Swapping residues in a nanobody against a Pseudomonas BetI-type repressor domain

The starting design is a nanobody that sits against a mostly helical surface of its target, the BetI-type transcriptional repressor C-terminal domain-containing protein from Pseudomonas. All structures and binding outcomes here are computed, and none is measured.

Target: MGIEGFKATWQAQIPELSKRIKANWYRQLTAVSASPTPAAATEAALIAKGYLVGLLDAEAIDEPAASLLGGYLVHIEQDVMARLGSS

Starting design: DVQLVESGGGSVQAGGSLRLSCAASGRTSSILAAAWFRQAPGKEREFVVAIYKYDGYTSYADSVKGRFTISVDNAKDTVYLQMNSLKPEDTAVYYCAALVPRRGSIGFEEYWGLGTQVTVSS

Computed backbone of the complex, before any changes:
């Protein structure tokens, strides 16, 4: 898009995840998205949620980051369930 | 893709109020979070407030807490910023921003409006 004067600054306002945490989180989201059954998707989503809660409790992320990542997880889960339900 | 259009900017005397609107179109059901940023002449763009769709969490910059309130009308796909007790230091171009899931891969896409001018005179 043609807004040259704007940096991608929203990510700078969200606490930065370490490379390892980001990679692990993305791997868990991928496991949810790639689930072959509703039961597998539910299980993968619960594991991802547990990881997210652990990060929050350990103070590796704060509330805004948890709200964003939690919303992304819900989006992925809803998307995969819709695909699985339609087949 | 998401398009964002701000409106409601203008000039007001210190102590006054303004309400900014940010009308969203396109993939609006995919918006995970919306925010307002502002940029005064010669300064870096700064965060004002964000709201997160699925749990309603809000985060305000310290400089605006108690004076500014963010809200959403999902039926109109519109985000509002109510600005009360305005000060000259609130003078800036205000930008609406949204985060959505990236298509085809894991990640986020940022979308930005073109901004609306707010001028607060003493």

Numbering runs sequentially along each chain, with no antibody scheme. The binder surrounds target Trp10 with Ala33 and Ala35 of CDR1, framework Phe37, and Ala97, Leu99 and Glu110 of CDR3. CDR2 lies along the target helix from Glu63 to Val74. Binder Leu32, Pro101, Ile106, Gly107 and Phe108 gather around target Tyr72.

Mutant 1. Q: How does p.Tyr54His, in CDR2, compare with the starting design?

A: It outperforms the start in silico and becomes the best design so far. Tyr54 packs on target Gly71 and Val74. His54 keeps that packing, extends it to Ser67 and Gly70, and hydrogen-bonds to the backbone of Ser67 and Gly71. Glycines leave a helix backbone exposed, which probably suits a compact ring with polar nitrogens.

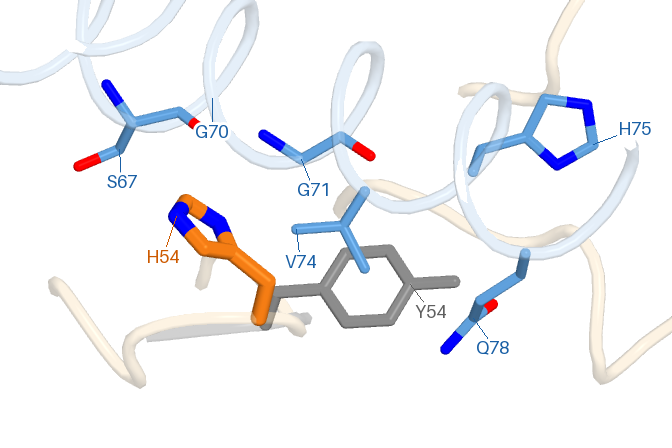
Binder p.Tyr54His beside target Ser67, Gly70, Gly71 and Val74, with the old side chain gray, the new one orange and target residues blue. Dashes in these pictures mark polar contacts in a single prediction; a bond that most other predictions lack is treated as absent in the text.

Mutant 2. Q: What comes of p.Ala34Met/p.His54Tyr, in CDR1 and CDR2?

A: The mutant underperforms the best design so far by a wide margin in silico and is dropped. No reliable pose emerges. Tyrosine gives up the histidine that bonds to the target backbone, but this only restores the starting residue. The mutant is thus the start plus Met34, which casts suspicion on methionine in this setting. Ala34 only grazes target Trp10, so its contacts offer no explanation.

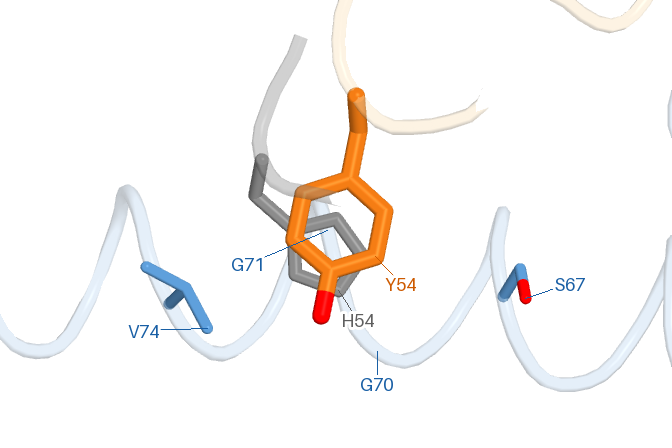
Binder p.His54Tyr beside target Ser67, Gly70, Gly71 and Val74.

Mutant 3. Q: How does p.Arg102Ser/p.Ile106Gly, both in CDR3, fare?

A: It underperforms badly in silico, and neither swap is kept. The model cannot place it with confidence. Arg102 has no consistent target contact, whereas Ile106 packs on target Tyr26, Leu29 and Tyr72. Glycine would leave that hydrophobic patch uncovered and loosen the loop, making it the likelier cause, though the swaps are not tested apart.

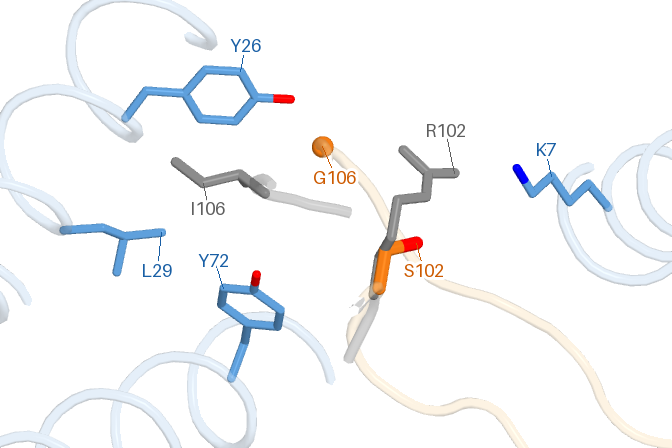
Binder p.Arg102Ser/p.Ile106Gly laid onto the earlier design's pose, with target Lys7, Tyr26, Leu29 and Tyr72.

Mutant 4. Q: What is the effect of p.Glu110Ser, late in CDR3?

A: In silico it underperforms, so glutamate stays. In the best design so far, Glu110 packs on target Lys7 and Trp10, while Ser110 only brushes Trp10. Serine lacks both the reach and the negative charge, which could complement the nearby lysine. Either loss may matter.

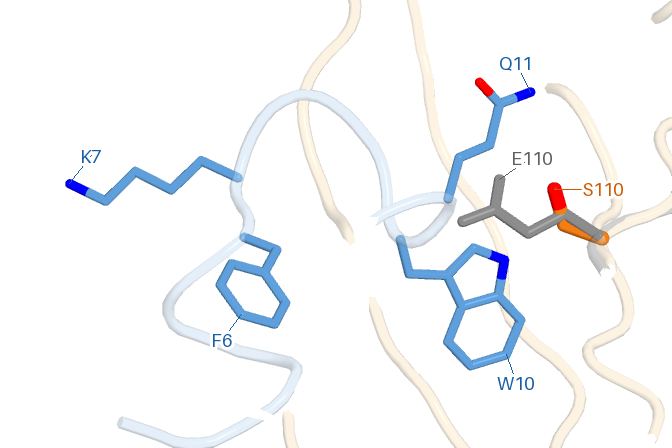
Binder p.Glu110Ser beside target Phe6, Lys7, Trp10 and Gln11.

Mutant 5. Q: Where does p.Ser30Asp/p.Ala97Leu, in CDR1 and CDR3, leave the design?

A: This pair underperforms in silico and is set aside. Residue 30 hardly meets target His75 as either serine or aspartate. Leu97 packs on target Trp10 as alanine does, and binder Tyr52 now touches Trp10 too. The contacts do not explain the decline. Leucine may crowd the space around the tryptophan, or the new charge may be unwelcome.

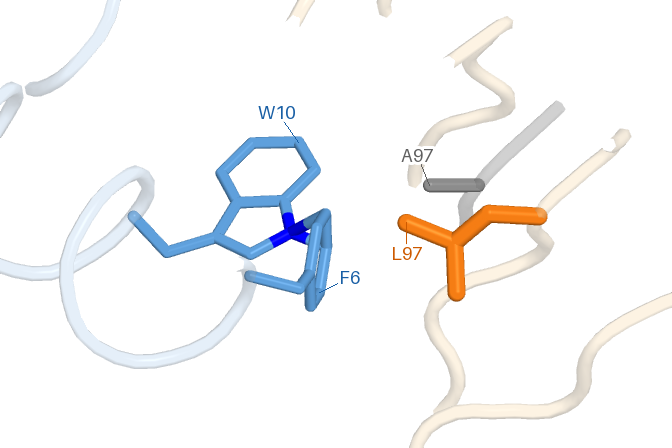
Binder p.Ala97Leu beside target Phe6 and Trp10.

Mutant 6. Q: What happens with p.Tyr57Pro in CDR2?

A: It underperforms severely in silico and is discarded. Tyr57 lies against target Glu63, Pro64 and Ser67, and with proline there is no trustworthy pose. Proline cannot offer a flat, projecting ring, and it restricts the backbone and removes an amide hydrogen. It plausibly both loses the packing and distorts CDR2.

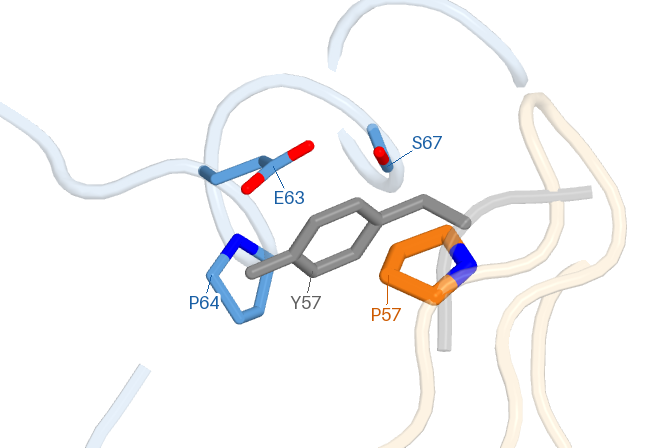
Binder p.Tyr57Pro beside target Glu63, Pro64 and Ser67.

Mutant 7. Q: How does p.Ala97Trp/p.Glu110Met, at the two ends of CDR3, turn out?

A: The mutant underperforms in silico and is not carried forward. Both original residues pack on target Trp10, but the binder now takes a different pose. Trp97 hydrogen-bonds to target Glu43 and packs on it and Leu46, while Met110 packs on Glu43 and Ile47. A bulky residue 97 may leave too little room for Trp10, which would fit mutant 5, although neither mutant isolates that position.

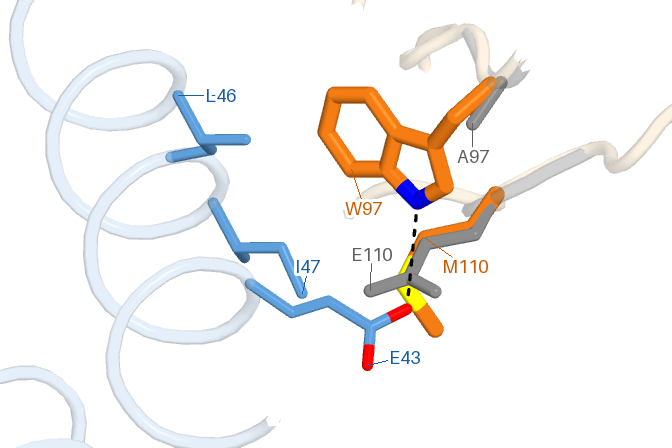
Binder p.Ala97Trp/p.Glu110Met with target Glu43, Leu46 and Ile47, the old binder laid onto the new pose.

Mutant 8. Q: What does p.Ala34Met/p.Ile106Trp, in CDR1 and CDR3, do?

A: It outperforms the best design so far in silico, and both swaps are carried forward. Trp106 keeps isoleucine's packing on target Tyr26, Leu29 and Tyr72, reaches Thr30 and Ile76, and hydrogen-bonds to Thr30. A broad ring with an NH donor seems well matched to a hydrophobic patch with a polar edge. Met34, like alanine, only grazes Trp10. The contacts point to tryptophan without isolating it, and methionine is evidently tolerated here, unlike in mutant 2.

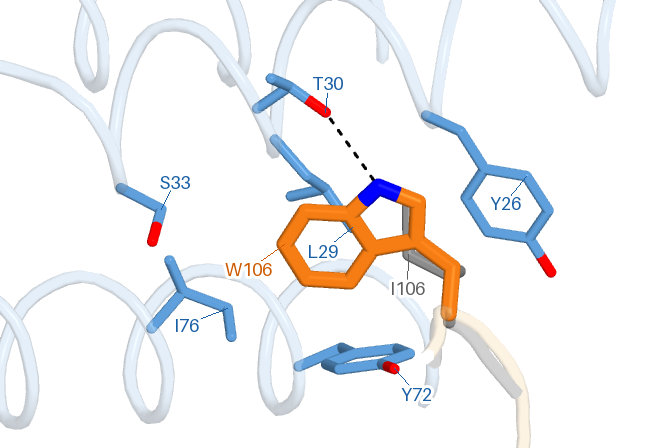
Binder p.Ile106Trp beside target Tyr26, Leu29, Thr30, Tyr72 and Ile76.

Mutant 9. Q: What follows from p.Pro101Thr/p.Phe108Ile, both in CDR3?

A: The result underperforms heavily in silico and is dropped. Its placement on the target is uncertain. Pro101 packs on target Tyr72 and His75, and Phe108 on Leu68 and Tyr72. Threonine relaxes the loop and isoleucine removes an aromatic face, so either could disturb the fit around Tyr72.

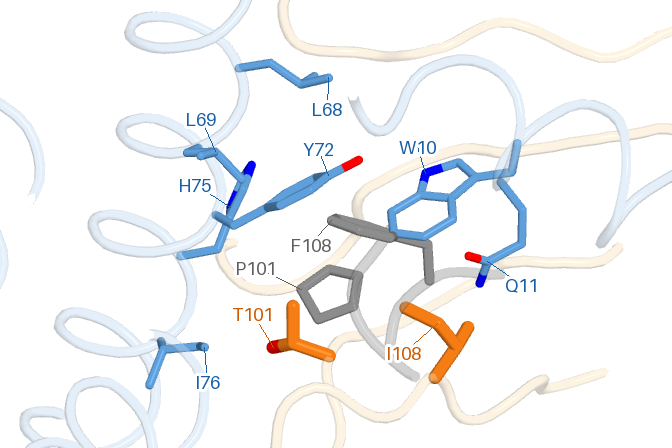
Binder p.Pro101Thr/p.Phe108Ile near target Leu68, Tyr72 and His75.

Mutant 10. Q: How does p.Glu110Gln, in CDR3, compare?

A: It underperforms by a large margin in silico, so glutamate is retained. Gln110 packs on target Trp10 as Glu110 does, and adds packing on Lys7 and a hydrogen bond to its backbone. Meanwhile binder Trp106 loses its packing on target Tyr72. These contacts hardly account for so large a fall. Because glutamine is nearly the same size as glutamate, the negative charge may be what counts, as the serine result also allows.

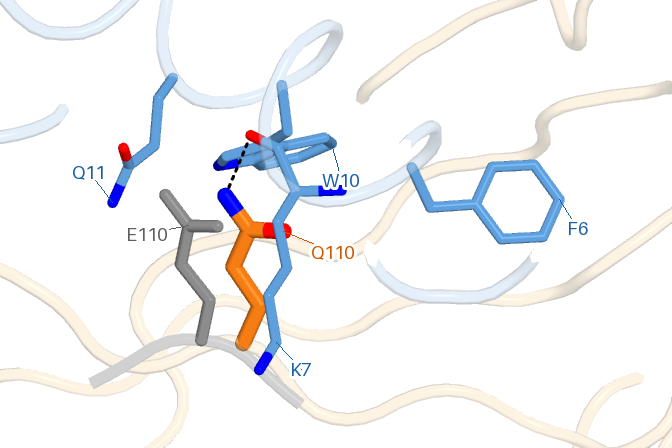
Binder p.Glu110Gln beside target Phe6, Lys7, Trp10 and Gln11.

Mutant 11. Q: What is the outcome of p.Leu32Arg/p.Gly107Ser, in CDR1 and CDR3?

A: In silico the pair greatly underperforms, and both swaps are rejected. No dependable complex is predicted. Leu32 packs on target Leu68 and Tyr72, a poor setting for arginine's charge. Gly107 makes a backbone hydrogen bond to Tyr72, perhaps from a conformation that a side chain hinders. Their separate effects are unknown.

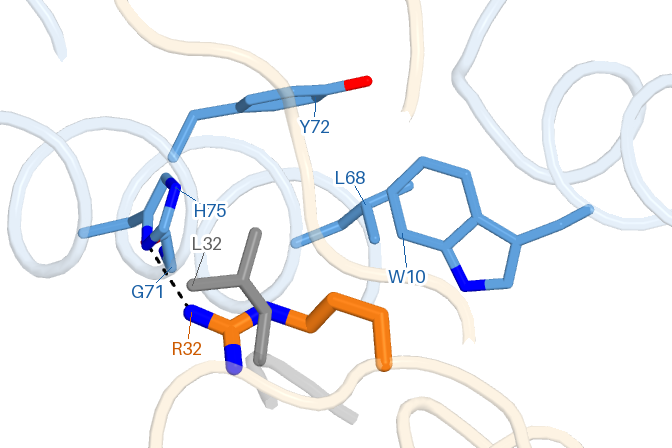
Binder p.Leu32Arg near target Trp10, Leu68, Tyr72 and His75.

Mutant 12. Q: How does p.Ser29Thr/p.Tyr57His, in CDR1 and CDR2, perform?

A: It roughly matches the best design so far in silico and is not adopted. Residue 29 stays at the fringe of target His75, and His57 packs on Glu63, Pro64 and Ser67 just as tyrosine does. Taken with the proline result, this suggests that a flat ring on an ordinary backbone is enough, with no need for the tyrosine hydroxyl.

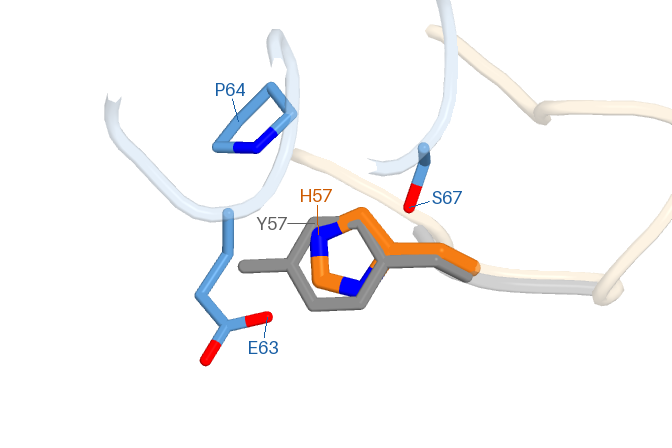
Binder p.Tyr57His beside target Glu63, Pro64 and Ser67.

Mutant 13. Q: What does p.Leu99Ser/p.Glu110Lys, both in CDR3, bring?

A: This mutant underperforms sharply in silico and is discarded. The prediction settles on no convincing pose. Leu99 spans target Trp10 and Leu68, and Glu110 packs on Trp10. Serine removes hydrophobic bulk, while lysine reverses the charge near target Lys7. Either or both could be responsible.

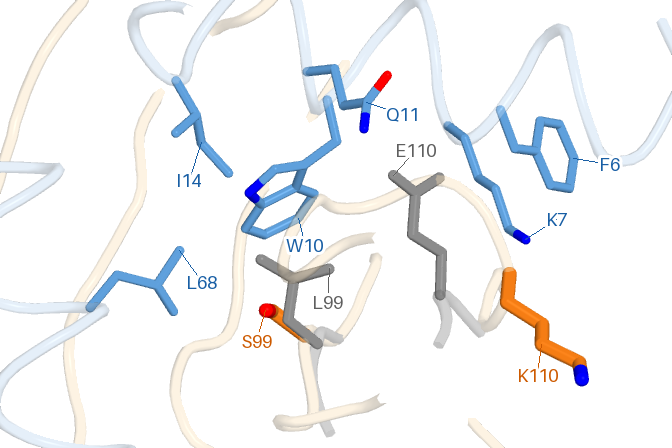
Binder p.Leu99Ser/p.Glu110Lys laid onto the earlier design's pose, with target Lys7, Trp10, Gln11 and Leu68.

Mutant 14. Q: How does the design respond to p.Tyr52Leu/p.Gly107Thr, in CDR2 and CDR3?

A: It underperforms by far in silico, and neither swap stays. The binder cannot be positioned reliably. Tyr52 covers target Pro64, Ser67 and Leu68, a stretch that leucine may span less well. Threonine puts a branched side chain where Gly107 bonds through its backbone to Tyr72. Both replacements of this glycine accompany large declines, but each comes with another swap.

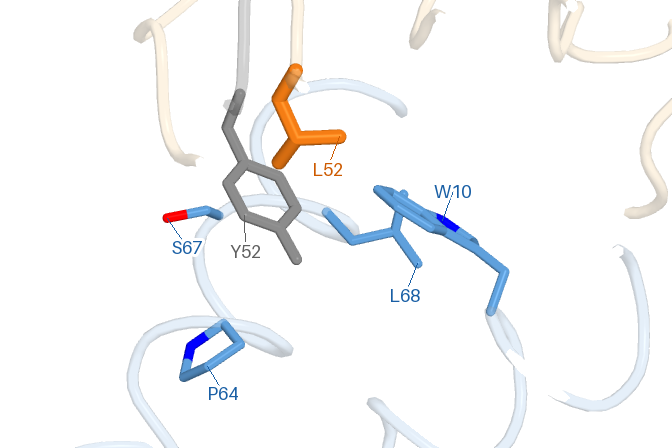
Binder p.Tyr52Leu beside target Trp10, Pro64, Ser67 and Leu68.

Mutant 15. Q: What is predicted for p.Leu99Ile/p.Ser105Ile, both in CDR3?

A: It performs about equally in silico, leaving the best design so far in place. Ile99 preserves leucine's packing on target Trp10 and Leu68, and residue 105 only skims Tyr72 either way. Position 99 appears to accept another hydrophobic shape. Binder Trp106 again loses its packing on Tyr72, which suggests that this loss does not explain mutant 10.

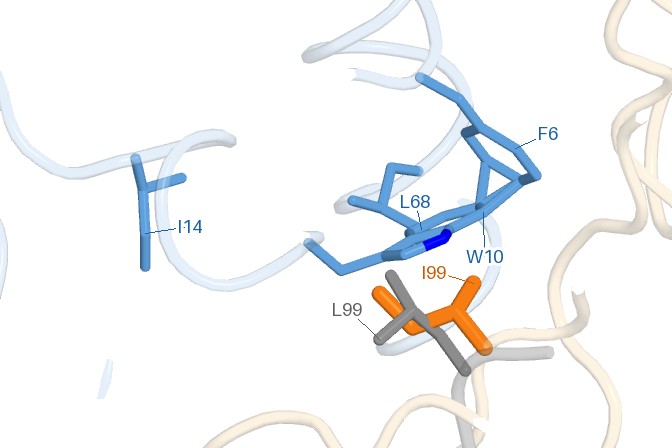
Binder p.Leu99Ile beside target Phe6, Trp10, Ile14 and Leu68.

Mutant 16. Q: How does p.Lys53Arg/p.Leu99Met, in CDR2 and CDR3, fare?

A: The mutant outperforms the best design so far in silico, and both swaps are kept. Neither lysine nor arginine at 53 holds a steady target contact. Met99 retains the packing on target Trp10 and Leu68 and extends to Gln11, while binder Glu110 gains packing and a hydrogen bond with Gln11. Methionine's longer, flexible chain is the likelier contributor, though it is not tested alone.

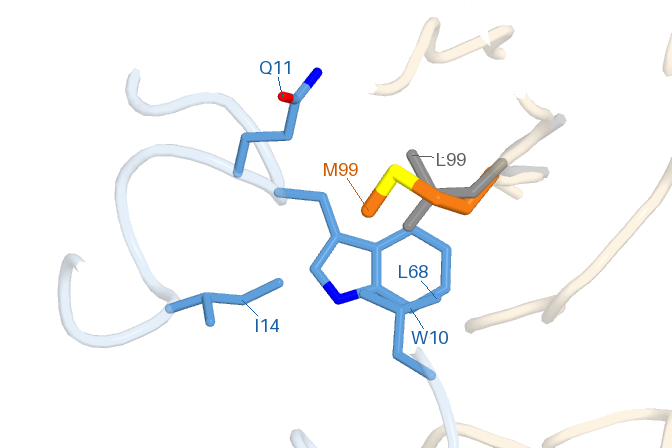
Binder p.Leu99Met beside target Trp10, Gln11, Ile14 and Leu68.

The overall best is mutant 16, which carries p.Ala34Met/p.Lys53Arg/p.Tyr54His/p.Leu99Met/p.Ile106Trp. It far outperforms the start in silico, and its interface is predicted with confidence.

Final design: DVQLVESGGGSVQAGGSLRLSCAASGRTSSILAMAWFRQAPGKEREFVVAIYRHDGYTSYADSVKGRFTISVDNAKDTVYLQMNSLKPEDTAVYYCAAMVPRRGSWGFEEYWGLGTQVTVSS

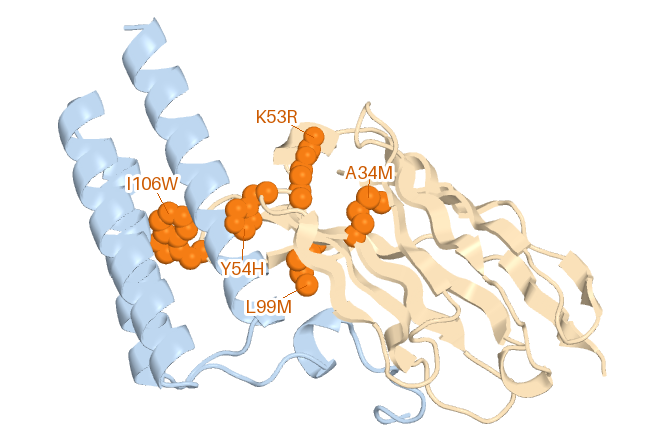
The whole final complex, with the target pale blue, the binder pale orange and the side chains that differ from the start as orange spheres.

The predictions favor a binder that encloses target Trp10 with small residues at 33, 35 and 97, Phe37, and a long hydrophobic chain at 99, where methionine also reaches Gln11. Beside them, glutamate at 110 bonds to Trp10 and Gln11, and every mutant that replaces it underperforms.

Along the target helix from Glu63 to Val74, they favor flat rings at binder positions 52 and 57, Asp55 bonding to Ser67, and histidine at 54 to meet the exposed backbone. Around target Leu68 and Tyr72, the favored designs keep Leu32, Pro101, Gly107 and Phe108, with a large residue at 106, where tryptophan covers Tyr26, Leu29 and Ile76 and bonds to Thr30.

The predictions argue against proline at 57 and losing the acid at 110. Less firmly, since these swaps come in pairs, they discourage bulk at 97, charge at 32, any side chain at 107, and shrinking the hydrophobic residues at 99 and 106.